Researcher: The target is the bacterial phosphocarrier protein HPr: MKELKVTLKNEEGLHARPAAMFVRAANQFTSDITIVSDGDEVNGKSIIGIMSLGLYSGQEITLQADGADEAEAVEYLANFIENELE

The starting nanobody, numbered sequentially along its chain, is: EVQLVESGGGLVQAGGSLRLSCAASGFTFSSSAMYWYRQAPGKQRVVVASILSTGYTNYSNSVKGRFTISRDNAKNTVYLQMNSLKPEDTAVYYCARGSITDGTLEWHWGQGTQVTVSS

The predicted pose of the binder on its target:
Amino acid sequence: MKELKVTLKNEEGLHARPAAMFVRAANQFTSDITIVSDGDEVNGKSIIGIMSLGLYSGQEITLQADGADEAEAVEYLANFIENELE
Amino acid sequence: EVQLVESGGGLVQAGGSLRLSCAASGFTFSSSAMYWYRQAPGKQRVVVASILSTGYTNYSNSVKGRFTISRDNAKNTVYLQMNSLKPEDTAVYYCARGSITDGTLEWHWGQGTQVTVSS
């Protein structure tokens, strides 16, 4: 398993469109993807799960990937969160 | 040691095209996401395009429909085809790769290649 702490830098937080784009990217990986926020864990491949977290700008989350492509997944998805949301 | 070497930059008229190349070594290229970034004078370095090991691509809105990222895993090379170039595309273009070291995302950059688009 690989994990990274990431901070949402987008002023508007994680909207439905950015969340859908994230899920689309996450589904490119065979690893299990988990987002952890304030002790809550959600499936990073589930748009409903991500939107339930109510993620906002400046919030820190933990991104986890577990599987054969876990290193690429964590790296790419972390960068996607930080850069996509700007 | 990770090495990324960009080439293919130059001076081109607006509306023209360029193709950038990045030769990569020192890591397992075929299992790594690869990126193109650019830095305009006085600006921060920003992502332009990305490509996964599987070939999945993503683009910044400013280049969608004009730029195409691609890769050749047999040659350890990533490309950026730039069409319909505009003066605002003028920047140093960097090939990039991220890796995770001690729970931290580290970035590896090439030396950059200058692209200048004249009006």

Modeller: All structures and binding effects discussed here are computed predictions rather than experimental measurements.

Researcher: What does Ala33→Tyr + Ser50→Ile do to the nanobody?

Modeller: It is expected to reduce affinity greatly. Ala33 in CDR1 has a backbone hydrogen bond to target Glu72, while Ser50 in CDR2 rests against target Tyr76 and hydrogen-bonds to it. The variant cannot be placed reliably on HPr. Crowding by either larger side chain is a possible cause.

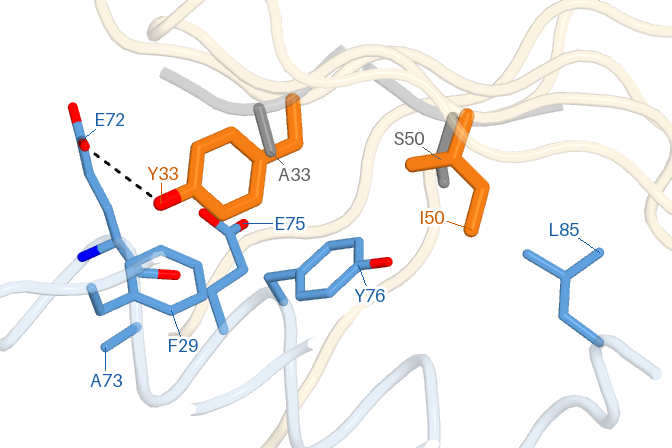
Ala33→Tyr + Ser50→Ile near target Glu72 and Tyr76, with old side chains gray, new ones orange and target residues blue. Throughout, dashed lines are the polar contacts of just the one model drawn; the text goes by what most predictions agree on, which may be fewer bonds.

Researcher: And Ser99→Phe + Trp107→Tyr, in CDR3?

Modeller: That pair comes out ahead in the prediction and becomes the incumbent, the design carried forward. Trp107 lies against target Asn79, whereas Tyr107 hydrogen-bonds to it, plausibly a better match for a polar amide. Position 99 only grazes target Glu75 either way. Neighbouring contacts also shift, and neither replacement can be credited alone.

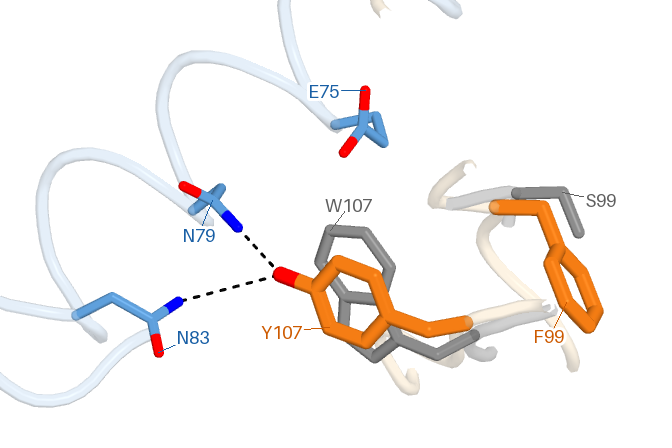
Ser99→Phe + Trp107→Tyr with target Glu75, Asn79 and Asn83.

Researcher: How does Ser32→Ile + Ser50→Trp compare with that incumbent?

Modeller: The calculation strongly disfavors it. Position 32 in CDR1 stays peripheral. Trp50 reaches target Asn79 and Glu84 but gives up serine's hydrogen bond to Tyr76, and binder Tyr35 loses its hold on target Glu75. The bulky indole may disturb its neighbours.

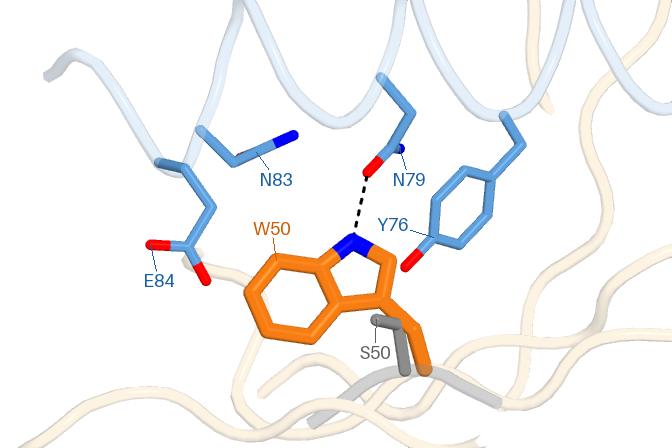
Ser50→Trp with target Tyr76, Asn79 and Glu84.

Researcher: What about Tyr35→Pro + Gly98→Ser?

Modeller: This variant is predicted to bind much more weakly. Tyr35 in CDR1 lies across the target's helical Glu75, Tyr76 and Asn79, hydrogen-bonding to Glu75; proline makes no lasting contact. Position 98 in CDR3 hardly reaches HPr in either form, so I suspect the lost tyrosine, though this step does not isolate it.

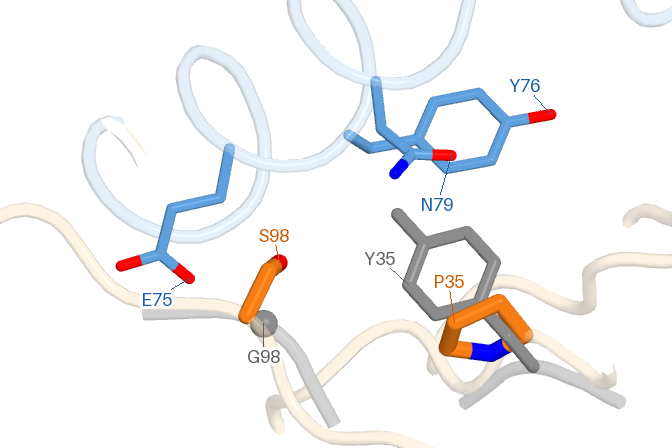
Tyr35→Pro + Gly98→Ser beside target Glu75, Tyr76 and Asn79.

Researcher: What happens with Tyr56→Trp in CDR2?

Modeller: It is expected to enhance affinity and joins the incumbent. Tyrosine leans on target Gln28, while tryptophan also covers Ala25 and Tyr76. The broader ring probably buries more surface by spanning two helices.

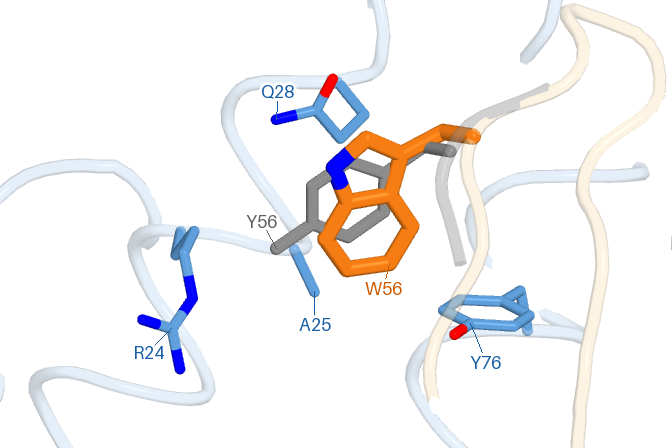
Tyr56→Trp with target Ala25, Gln28 and Tyr76.

Researcher: And Asn58→Glu, in the same loop?

Modeller: Predicted affinity is essentially unchanged, so Asn58 stays. Its hydrogen bond to target Glu84 is exchanged for a salt bridge with target Arg24. The two may be worth about the same, since charged groups pay a price for leaving water.

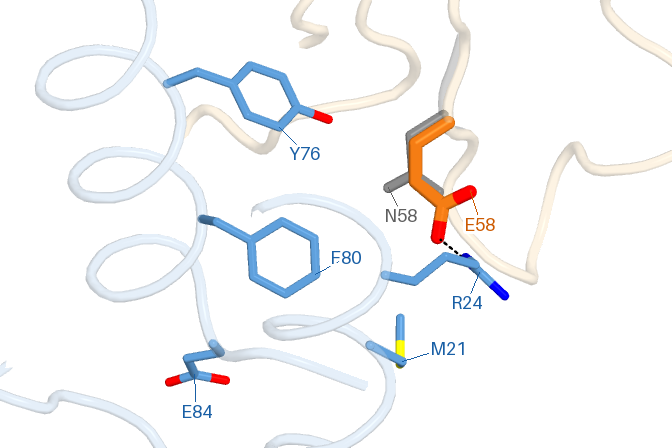
Asn58→Glu with target Arg24, Phe80 and Glu84.

Researcher: How does Ser31→Gly + Tyr35→Ser fare?

Modeller: It comes out behind in the prediction. Position 31 in CDR1 remains at the fringe, near target Glu72. Ser35 only brushes target Glu84 and seems too short to reproduce tyrosine's packing or its bond to Glu75. Contacts gained elsewhere do not compensate.

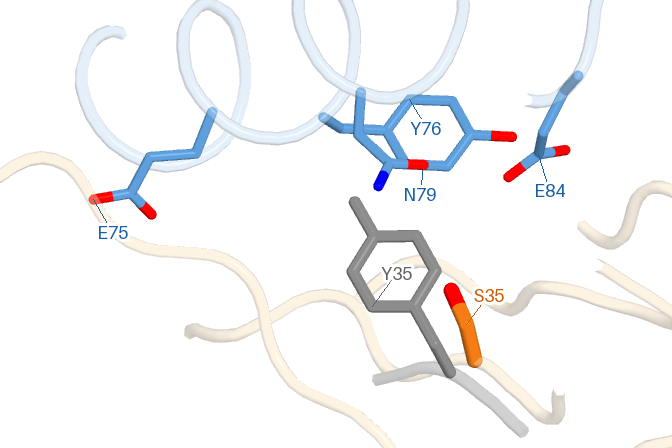
Tyr35→Ser with target Glu75, Tyr76, Asn79 and Glu84.

Researcher: What does Leu52→Ile do in CDR2?

Modeller: The calculation favors it, and the incumbent takes it on. Both isomers nestle against target Gln28, Phe29 and Tyr76. The new packing is elsewhere: binder Trp56, Asn58 and Asn61 meet target Arg24, Phe80 and Glu86, respectively. Different branching may let the nanobody settle more snugly.

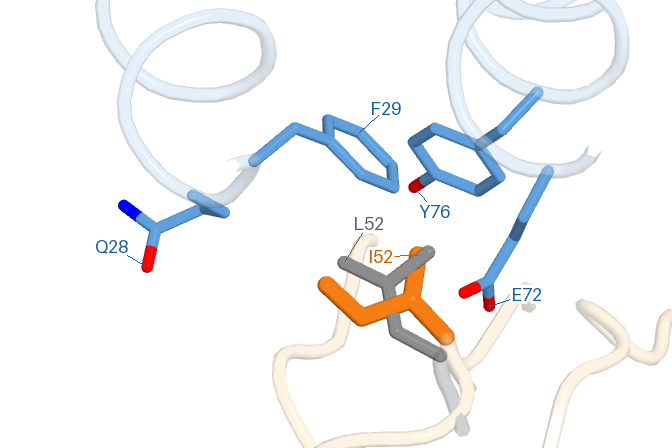
Leu52→Ile with target Gln28, Phe29 and Tyr76.

Researcher: And Ile52→Val?

Modeller: It comes out about level in the prediction, and Ile52 is retained. Valine loses target Gln28 but keeps Phe29 and Tyr76, suggesting that a beta-branched hydrophobic side chain against those rings is enough.

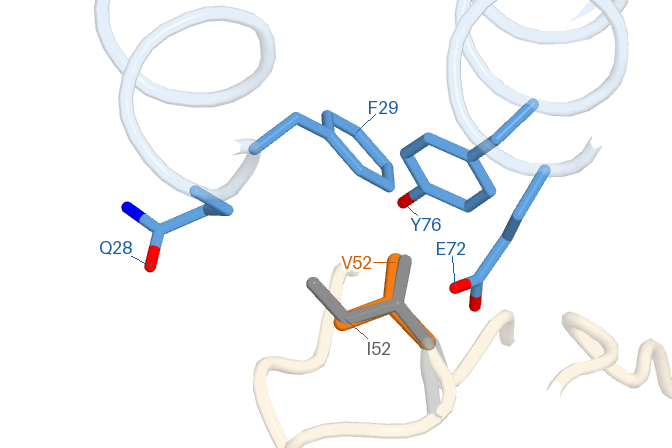
Ile52→Val beside target Gln28, Phe29 and Tyr76.

Researcher: What comes of Tyr35→Ile + Ile52→His?

Modeller: Much weaker binding is predicted, and no dependable arrangement of the complex emerges. Isoleucine cannot supply tyrosine's hydrogen bond to target Glu75, and histidine would bring polarity beside target Phe29 and Tyr76. Either could contribute.

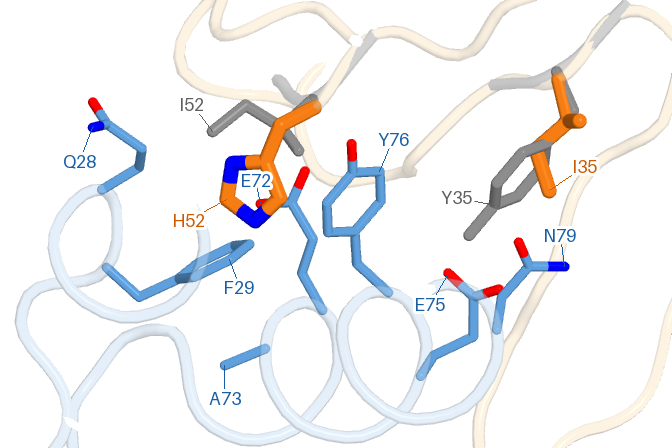
Tyr35→Ile + Ile52→His, laid onto the earlier design's pose, with target Phe29, Glu75 and Tyr76.

Researcher: How about Ser31→Thr?

Modeller: The calculation sees little difference, so the incumbent stands. Both residues only skim target Glu72, presumably leaving the extra methyl group little to do.

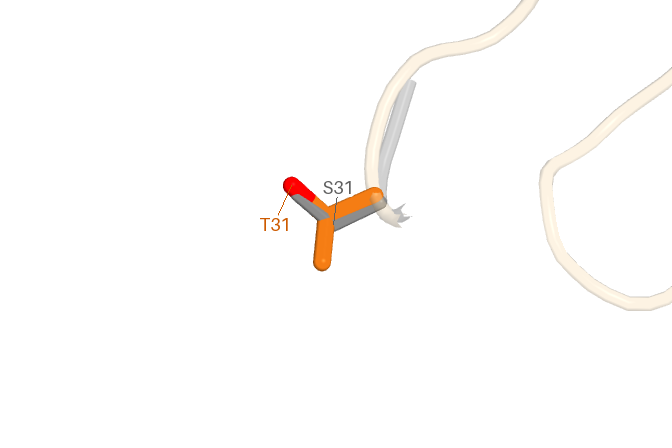
Ser31→Thr, with no target residue close enough to be drawn.

Researcher: What is the effect of Tyr35→Val + Phe99→Asn?

Modeller: This step is expected to reduce affinity sharply. Valine lacks tyrosine's reach and hydroxyl, making only faint contact with target Asn79 and Glu84, and binder Ile52 slips off target Gln28. Position 99 stays marginal, which points toward position 35 without excluding an effect on CDR3's shape.

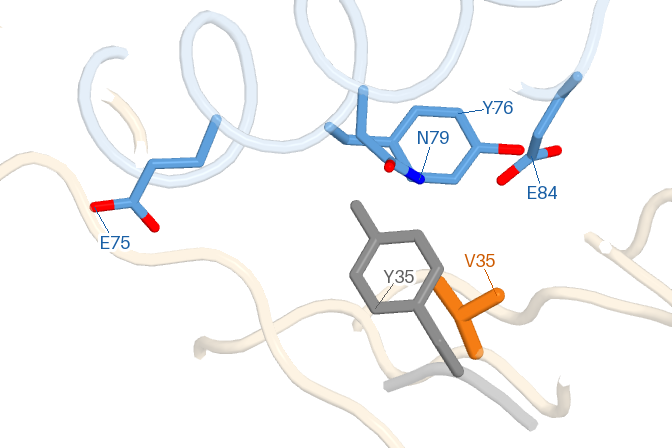
Tyr35→Val with target Glu75, Tyr76, Asn79 and Glu84.

Researcher: And Ser32→Tyr + Gly98→Tyr?

Modeller: The pair falls far behind in the prediction. Tyr32 scarcely engages HPr, while Tyr98 now presses on target Asn79. Binder Tyr35 leaves target Glu75 and hydrogen-bonds to Asn79 instead, and binder Ile52 loses target Gln28. The added bulk appears to displace more useful contacts.

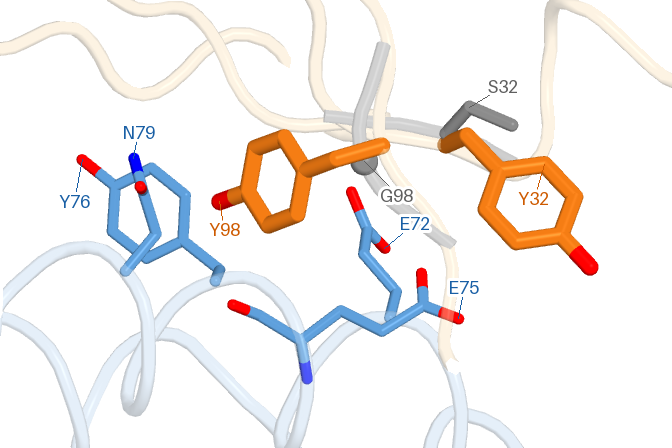
Ser32→Tyr + Gly98→Tyr with target Glu72, Glu75 and Asn79.

Researcher: What about Ser32→Tyr + Ser50→Tyr?

Modeller: It is heavily disfavored by the calculation. In the incumbent, Ser50 hydrogen-bonds to target Tyr76 and Glu84. Tyr50 lies against target Tyr76 and Leu85 but makes neither bond, Tyr32 stays peripheral, and binder Tyr35 again loses target Glu75. Position 50 seems to need a small residue, although each larger one comes paired with another replacement.

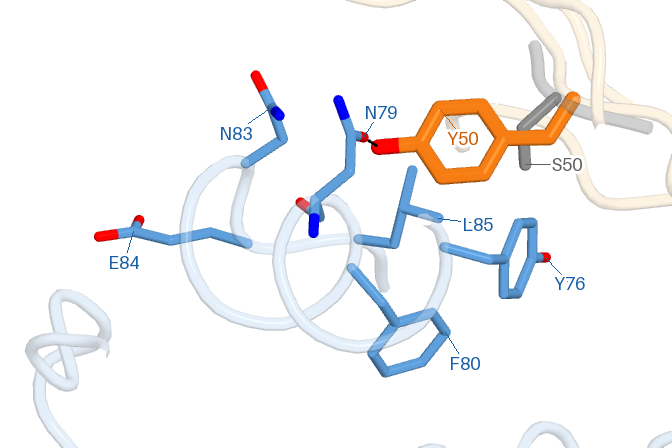
Ser50→Tyr with target Tyr76, Glu84 and Leu85.

Researcher: How does Leu105→Arg + Tyr107→Lys do in CDR3?

Modeller: Expected affinity hardly moves, and neither is kept. Arg105 preserves leucine's packing with target Glu75, Ala78 and Asn79, reaches Leu4, hydrogen-bonds to Asn79 and forms a salt bridge with Glu82. Lys107 still bonds to target Asn79 but loses the ring's packing and the incumbent's bond to Asn83. Gains and losses may cancel.

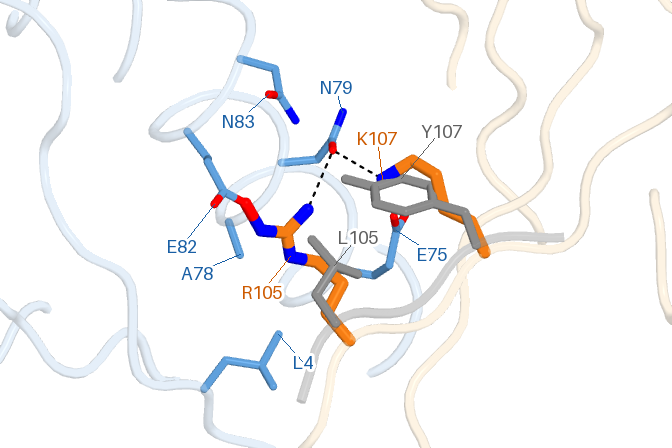
Leu105→Arg + Tyr107→Lys with target Asn79, Glu82 and Asn83.

Researcher: And Tyr35→Phe?

Modeller: That variant is predicted to bind more weakly. The ring still meets target Tyr76 and Asn79, but both the hydrogen bond and the packing with Glu75 disappear, along with some of the nanobody's contacts to target Phe80 and Glu84. Only the hydroxyl is removed, so it probably helps anchor the wider interface.

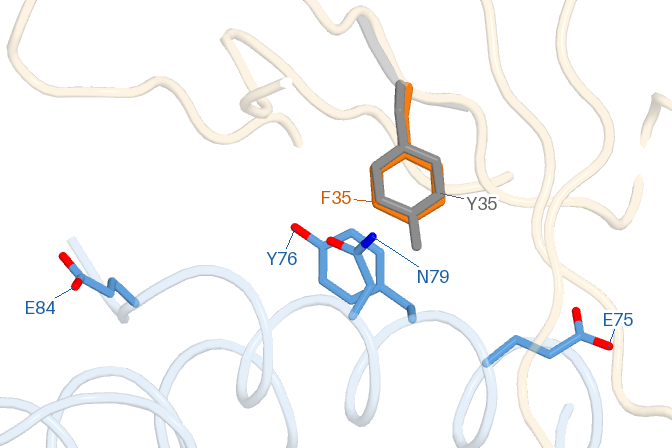
Tyr35→Phe with target Glu75, Tyr76 and Asn79.

Researcher: Which design ranks highest overall?

Modeller: The one carrying Leu52→Ile + Tyr56→Trp + Ser99→Phe + Trp107→Tyr, predicted to bind far more tightly than the starting nanobody: EVQLVESGGGLVQAGGSLRLSCAASGFTFSSSAMYWYRQAPGKQRVVVASIISTGWTNYSNSVKGRFTISRDNAKNTVYLQMNSLKPEDTAVYYCARGFITDGTLEYHWGQGTQVTVSS

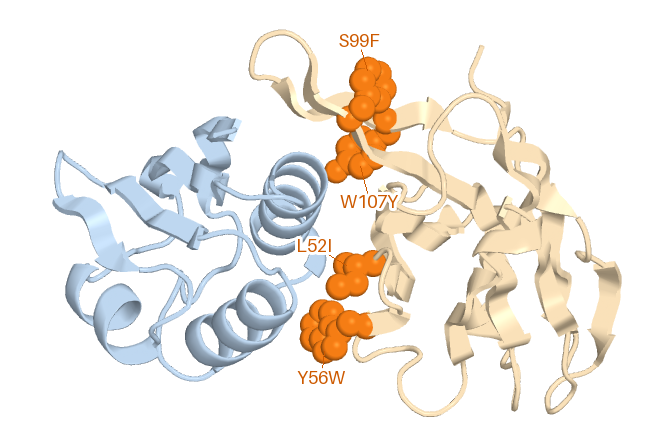
The whole final complex, with HPr pale blue, the nanobody pale orange and side chains that differ from the start as orange spheres.

Researcher: What does this target want from a binder?

Modeller: The predictions favor a mix of packing and hydrogen bonds along HPr's helical stretch from Glu72 to Glu84. Binder position 35 does best as tyrosine, with both ring and hydroxyl, and position 50 as a small, polar serine. Position 52 suits isoleucine or valine against target Phe29 and Tyr76, and position 56 a broad tryptophan reaching the neighbouring helix. Tyr107, favored together with Phe99, offers hydrogen bonds to target Asn79 and Asn83. Binder Ala33 and Ser53 hold target Glu72, and framework Tyr37 bonds to target Asn79, though their separate contributions are untested.

The calculations disfavor variants that replace Tyr35 or add bulk around positions 32, 33, 50 and 98, with the caution that the evidence on bulk comes from paired replacements. Variants with new salt bridges merely break even, and extra contacts bring no predicted benefit when binder Tyr35 loses target Glu75.